# Substitutions in an antibody Fv directed at a RelE/StbE toxin

The target was a bacterial RelE/StbE family addiction module toxin: MAWSIEFTPRAAKSFRKLDKPVQKQISKFLREVAELDDPRVRGKGLVADKSGLWRWRVGDYRVIVSILDEAVVVNVIDVGHRRNIYL

The starting binder was an antibody Fv: VH: QVQLVQSGAEVKETGESLNISCKVSGNTYNVLDISWVRQMPGNGLEWMGRIRDMLDEINYRPSFQGHVTISADKSTSTAYLQWRSLKASDTAMYYCAREMFTYNISKRKYDISVIWGQGTMVTVSS VL: EIVMTQSPLTLPVTPGAPASISCRSSQSLLFGKRNNMLDWYLQKPGQSPQLLIYLASRRASGVPDRFSGSGSGTDFTLKISRVEAEDVGVYYCMQSLKGYDFGQGTRLEIK

The binder's heavy and light chains are marked HC and LC, and numbering runs sequentially along each chain rather than by an antibody scheme. All structures and binding effects described here were computed, not measured in a laboratory.

The site combined the target's N-terminal strand, the helical surface from Pro9 to Arg31, and the segment from Leu68 to Asn75. In CDR-H2, HC Met54 and Leu55 covered a hydrophobic patch that included target Ile5, Phe7, Phe15 and Leu30. CDR-H3 lay across the strands near target Glu6, while the light chain met the target's N-terminus and its residues Asp69 to Val72.

## Round 1: LC L55F

With LC L55F, the binder was predicted to hold the target far less firmly. In CDR-L2, Leu55 had rested against target Ala71 and Val72. The phenylalanine variant could not be placed reliably, leaving no contacts to explain the loss. The starting design remained the running best.

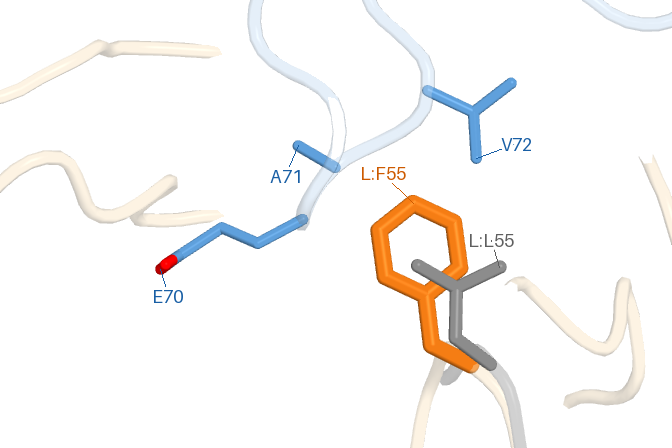
LC L55F is overlaid on the earlier pose near target Glu70, Ala71 and Val72, with the old side chain gray, the new one orange and target residues blue. Dashes in these pictures mark polar contacts in a single prediction; the discussion ignores those that don't recur across predictions.

## Round 2: HC M54W + HC L55Y

The HC M54W + HC L55Y change seemed to hurt predicted binding badly. HC Met54 had nestled against target Phe7, Ala12 and Phe15, and HC Leu55 against Ile5 and Leu30. No dependable complex emerged, perhaps because rigid rings fitted this patch less well than flexible chains. Neither substitution was kept.

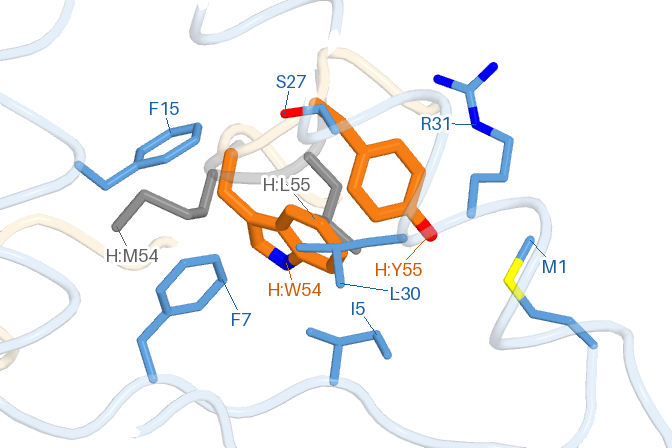
HC M54W + HC L55Y is shown with target Ile5, Phe7, Phe15 and Leu30.

## Round 3: HC Y29Q

The binder was changed by HC Y29Q, and severe impairment of modelled binding followed. In CDR-H1, Tyr29 had leaned on target Arg16. Glutamine may have lacked the broad face that a ring offers arginine, but its position was too uncertain to tell. Tyrosine stayed.

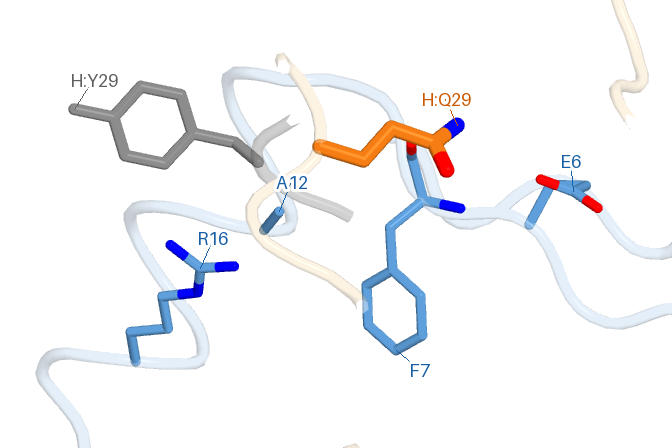
HC Y29Q is overlaid on the earlier pose near target Ala12 and Arg16.

## Round 4: HC Y29D + HC F101T

Introduced together, HC Y29D + HC F101T were a setback for predicted binding. HC Asp29 touched target Pro9 and made a backbone hydrogen bond to Arg16 in place of the ring's packing. In CDR-H3, Phe101 had covered target Ser4, Glu6 and Val73, whereas threonine reached only Glu6. Lost packing at either position could have been responsible, and both were dropped.

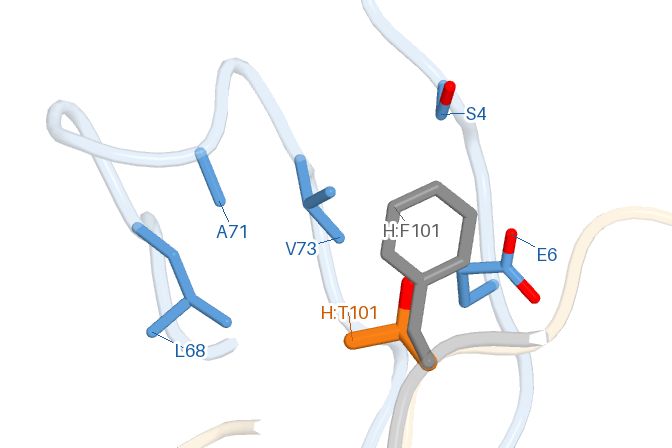
HC F101T is shown with target Ser4, Glu6 and Val73.

## Round 5: HC D33E + LC N35L

Here HC D33E + LC N35L sharply lowered computed binding. HC Asp33 had sat near the similarly charged target Glu6, while LC Asn35 had touched Val72 and hydrogen-bonded to the Asp69 backbone. Glutamate retained the charge and leucine had no polar group, but without a credible structure the cause stayed open. The pair was discarded.

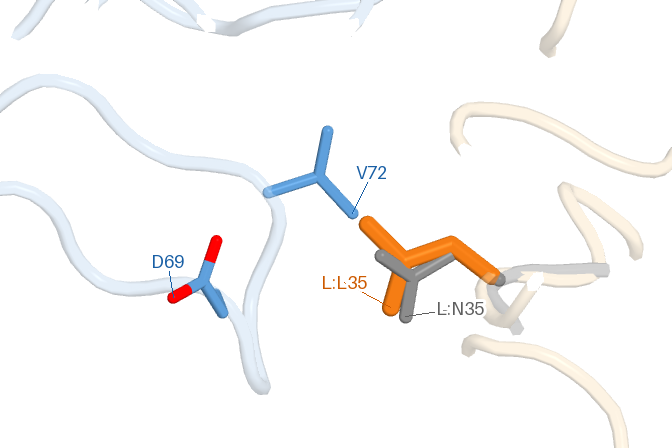
LC N35L is overlaid on the earlier pose beside target Asp69 and Val72.

## Round 6: HC F101L + LC R58E

With HC F101L + LC R58E, the predicted hold was much weaker. LC Arg58 had formed a salt bridge with target Glu70, so glutamate may have brought repulsion, while HC Leu101 gave up the ring beside Glu6. The variant had no trustworthy placement and was set aside.

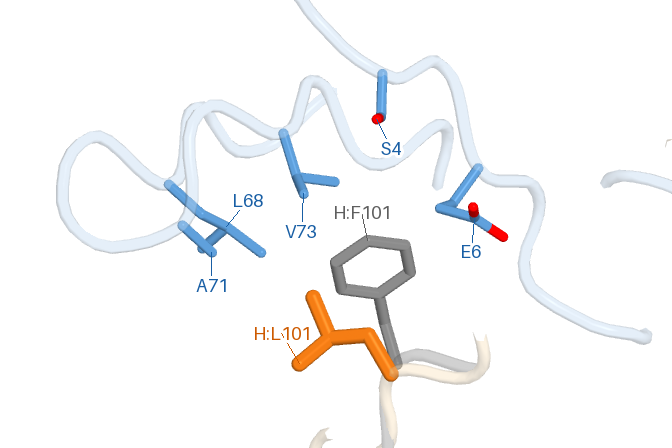
HC F101L is overlaid on the earlier pose near target Ser4, Glu6 and Val73.

## Round 7: HC F101H + LC R58K

The HC F101H + LC R58K change seemed to help modelled binding. HC His101 kept a ring against target Glu6 and Val73 and added a hydrogen bond to Glu6. LC Lys58 retained the hydrogen bond to the target Glu70 backbone but lost the salt bridge, which was apparently dispensable. Neither substitution could be credited alone, and both entered the running best.

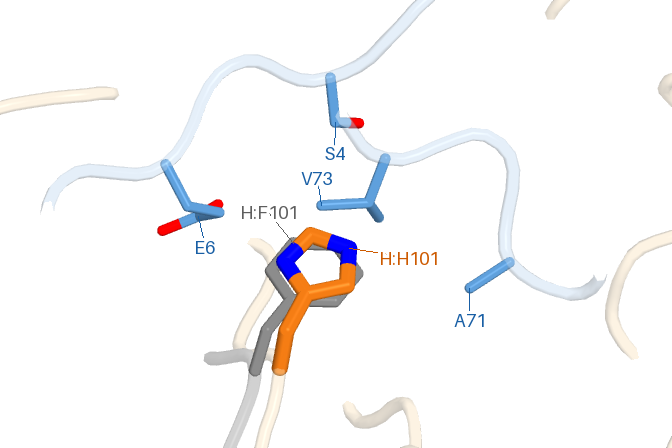
HC F101H is shown with target Ser4, Glu6 and Val73.

## Round 8: HC Y29D + HC H101T

The binder received HC Y29D + HC H101T, and predicted binding was greatly impaired. HC Tyr29 had been touching target Pro9 and making a backbone hydrogen bond to Arg16; aspartate made no lasting contact. HC Thr101 lost the Glu6 hydrogen bond and Val73 packing, and LC Lys58 let go of target Glu70. As in round 4, removing both rings seemed costly, and the pair was rejected.

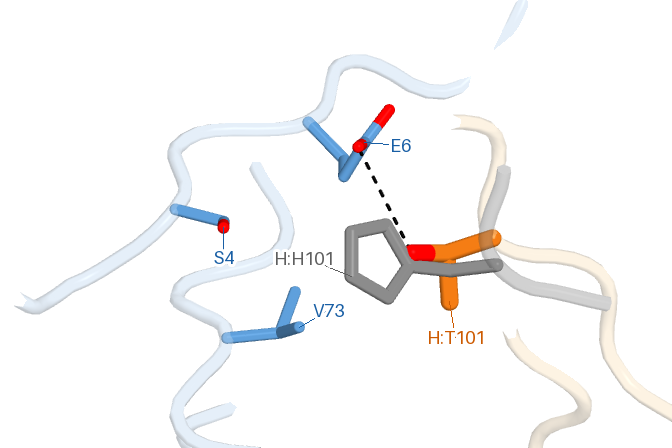
HC H101T is shown with target Ser4, Glu6 and Val73.

## Round 9: HC R52F + LC N35F

Introduced into the running best, HC R52F + LC N35F were neutral for computed binding. HC Arg52 had only grazed the target, whereas phenylalanine settled against Ile5 and Phe7. LC Phe35 reached target Trp3 and Asp69 as well as Val72. Losses elsewhere, including the backbone hydrogen bond from HC Met54 to target Ser27, may have cancelled these gains. Neither was carried forward.

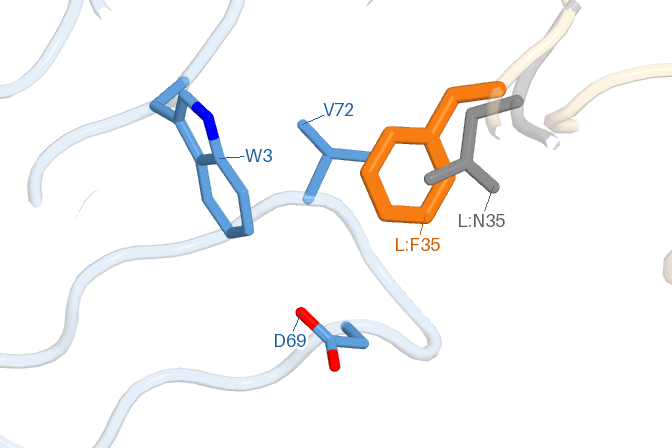
LC N35F is shown with target Trp3, Asp69 and Val72.

## Round 10: HC M54Y + LC F31S

Here HC M54Y + LC F31S lowered predicted binding steeply. In CDR-L1, Phe31 had spanned target Ala2, Trp3, Asp37 and Val72, a surface serine could hardly cover. HC Tyr54 again put a ring where methionine had fitted among hydrophobic residues. Either could explain why no reliable complex formed, and both were abandoned.

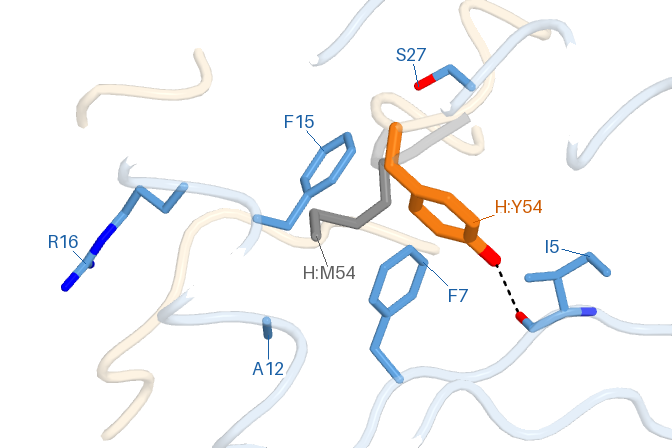
HC M54Y is shown with target Phe7, Ala12, Phe15 and Ser27.

## Round 11: HC R52L + HC Y110D

With HC R52L + HC Y110D, the binder was expected to grip far less firmly. HC Arg52 had been peripheral, but HC Tyr110 had lain against target Leu68 and Ala71 and hydrogen-bonded to Asn75. Aspartate plausibly suited that nonpolar surface and its acidic neighbours poorly, although no dependable structure confirmed this. The running best stood.

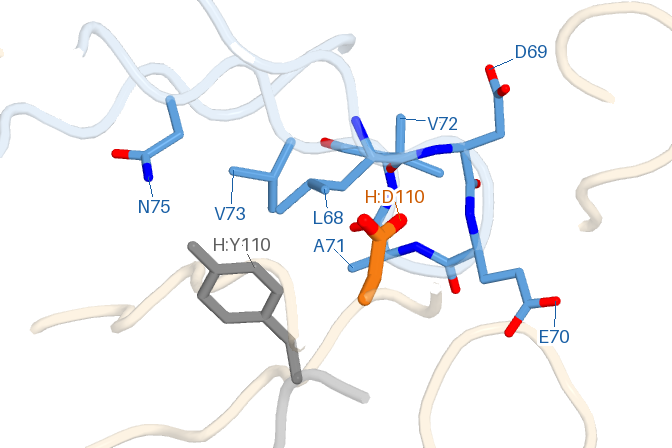
HC Y110D is overlaid on the earlier pose near target Leu68, Ala71 and Asn75.

## Round 12: HC E99R

The HC E99R change seemed to help predicted binding. In CDR-H3, Glu99 had hydrogen-bonded to target Ser4, whereas arginine merely brushed Glu6. However, the close approach of HC Asp33 to target Glu6 disappeared, and HC Leu55, His101 and Ile112 gained packing with target Arg31, Asn75 and Ala71, respectively. Reversing the charge probably eased an acidic neighbourhood. HC Arg99 joined the running best.

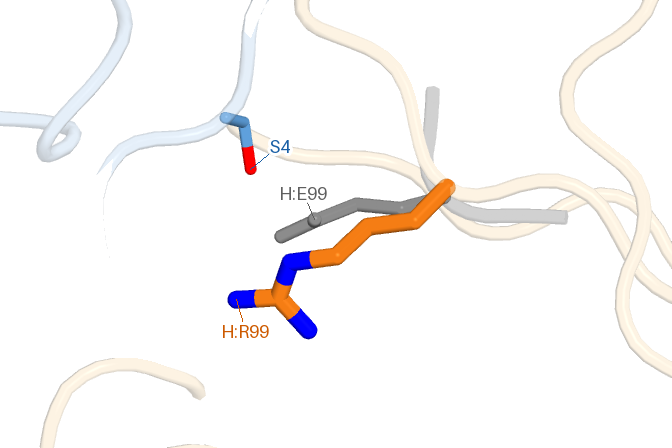
HC E99R is shown with target Ser4.

## Round 13: HC L55Q + LC F31R

The binder was changed by HC L55Q + LC F31R, and a large loss of modelled binding followed. HC Leu55 had contacted target Ile5, Leu30 and Arg31, and LC Phe31 had covered Ala2, Trp3 and Val72. Polar replacements likely matched these mostly hydrophobic patches badly. The variant could not be positioned with confidence and was dropped.

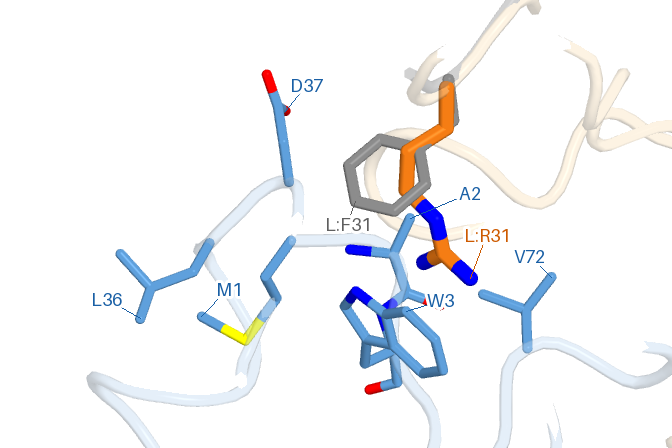
LC F31R is overlaid on the earlier pose near target Ala2, Trp3 and Val72.

## Round 14: HC N30D + LC L55P

Introduced together, HC N30D + LC L55P set predicted binding back. HC Asp30 lost asparagine's backbone hydrogen bond to target Arg16, and the salt bridge from HC Asp53 to Arg16 also went. LC Pro55 gave up leucine's packing with target Ala71 and Val72 and only skimmed Glu70. Either loss could have mattered, and neither substitution was kept.

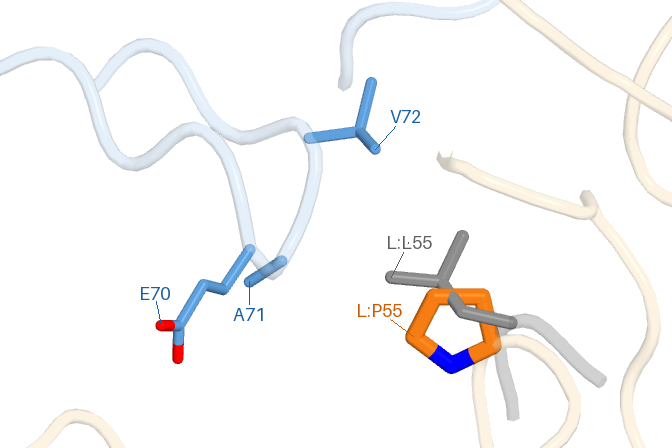
LC L55P is shown with target Glu70, Ala71 and Val72.

## Round 15: LC Y54N + LC L55Y

Here LC Y54N + LC L55Y kept computed binding about steady. The framework residue LC Tyr54 had scarcely reached target Glu70, and asparagine made no stable contact. LC Tyr55 preserved packing with target Ala71 and Val72 and added a hydrogen bond to the Ala71 backbone, while some packing elsewhere was lost. A ring could evidently fit in this background, despite round 1, but the pair was not adopted.

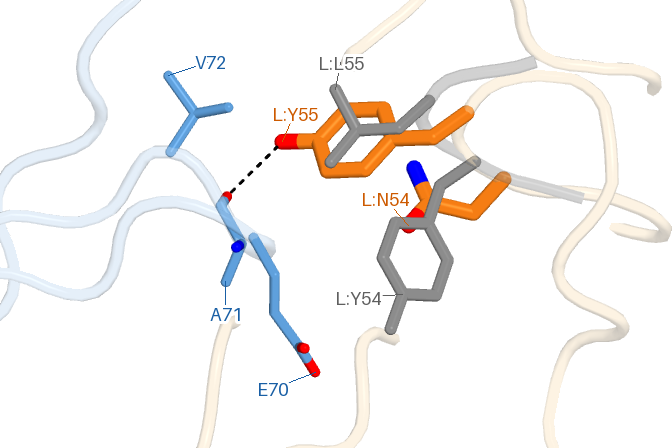
LC Y54N + LC L55Y is shown with target Glu70, Ala71 and Val72.

## Round 16: LC L55H

With LC L55H, the binder was predicted to hold about as firmly. Histidine covered target Ala71 and Val72 as leucine had. LC Asn35 regained its hydrogen bond to the target Asp69 backbone, possibly offsetting packing lost by HC His101 and Ile112. Leucine stayed.

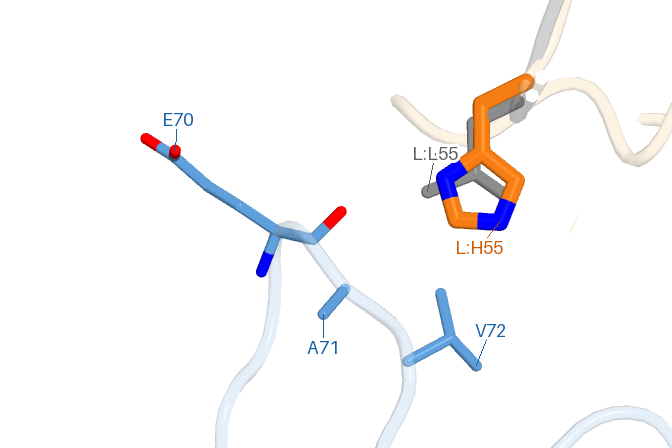
LC L55H is shown with target Glu70, Ala71 and Val72.

## Round 17: HC H101F + HC I105G

The HC H101F + HC I105G change seemed to benefit modelled binding. HC Phe101 surrendered histidine's hydrogen bonds but still lay against target Glu6, Leu68, Val73 and Asn75. HC Tyr103 gained contact with target Leu68, HC Tyr110 with Ala71, and LC Asn35 with the Asp69 backbone, although LC Lys58 lost its bond to Glu70.

Neither isoleucine nor glycine at HC 105 steadily touched the target. Glycine may have let CDR-H3 settle differently, but its effect could not be separated from phenylalanine's. Both entered the running best.

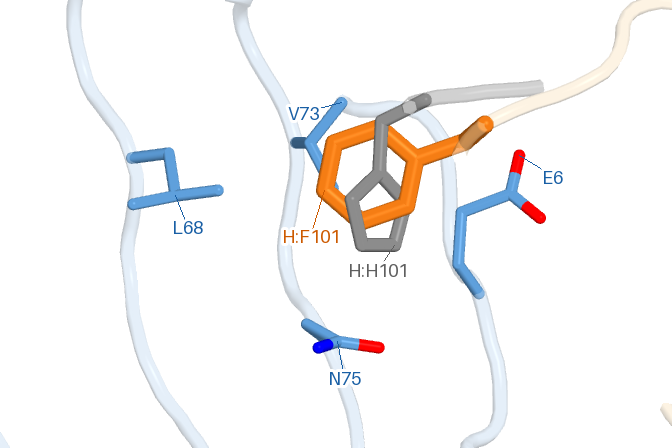
HC H101F is shown with target Glu6, Leu68, Val73 and Asn75.

## Round 18: LC K58N + LC G99V

The binder received LC K58N + LC G99V, with essentially no net effect on predicted binding. LC Lys58 had by now only grazed target Glu70, and asparagine made no steady contact. In CDR-L3, Val99 brushed target Met1 as lightly as glycine had. Both positions appeared marginal, and the running best was unchanged.

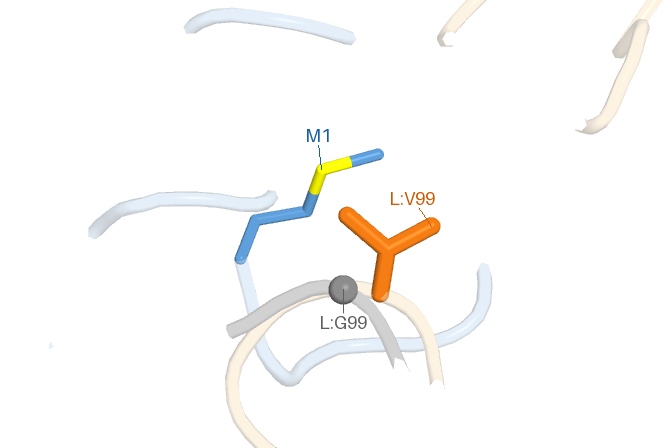
LC G99V is shown with target Met1.

## The design with HC E99R + HC I105G + LC R58K

The best design overall came from round 17: VH: QVQLVQSGAEVKETGESLNISCKVSGNTYNVLDISWVRQMPGNGLEWMGRIRDMLDEINYRPSFQGHVTISADKSTSTAYLQWRSLKASDTAMYYCARRMFTYNGSKRKYDISVIWGQGTMVTVSS VL: EIVMTQSPLTLPVTPGAPASISCRSSQSLLFGKRNNMLDWYLQKPGQSPQLLIYLASKRASGVPDRFSGSGSGTDFTLKISRVEAEDVGVYYCMQSLKGYDFGQGTRLEIK

It was predicted to bind far better than the start, and its interface was modelled with confidence. HC 101 had returned to its original phenylalanine, leaving three net substitutions.

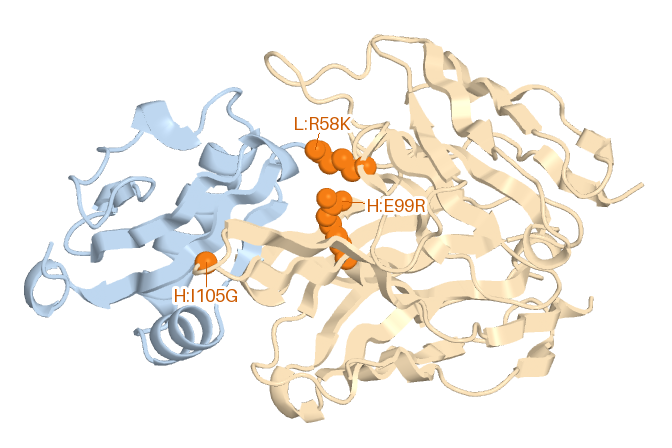
The final complex is shown with the target pale blue, the binder pale orange, and HC E99R + HC I105G + LC R58K as orange spheres.

## What this target wanted from a binder

The predictions favored flexible hydrophobic side chains at HC 54 and 55 for the patch around target Phe7 and Leu30. They also favored aromatic rings at HC 29 by target Pro9, HC 110 by Ala71, and LC 31 by Trp3 and Val72. HC 101 did best with phenylalanine or histidine over target Glu6 and Val73. Except at HC 29, this evidence came from paired substitutions.

LC 55 appeared to need a side chain covering target Ala71 and Val72. Leucine served, as did histidine and tyrosine in a later background, although phenylalanine's early failure went unexplained. Near target Glu6, arginine outperformed glutamate at HC 99, the only gain traced to a single substitution, even though HC Asp33 again lay close to Glu6 in the final model. HC Gly105 and LC Lys58 were favored only as members of pairs.

The predictions argued against bulky rings at HC 54 and 55, and against small or charged replacements for the aromatic anchors. Extra contacts at one position were no assurance of better predicted binding when others were lost elsewhere.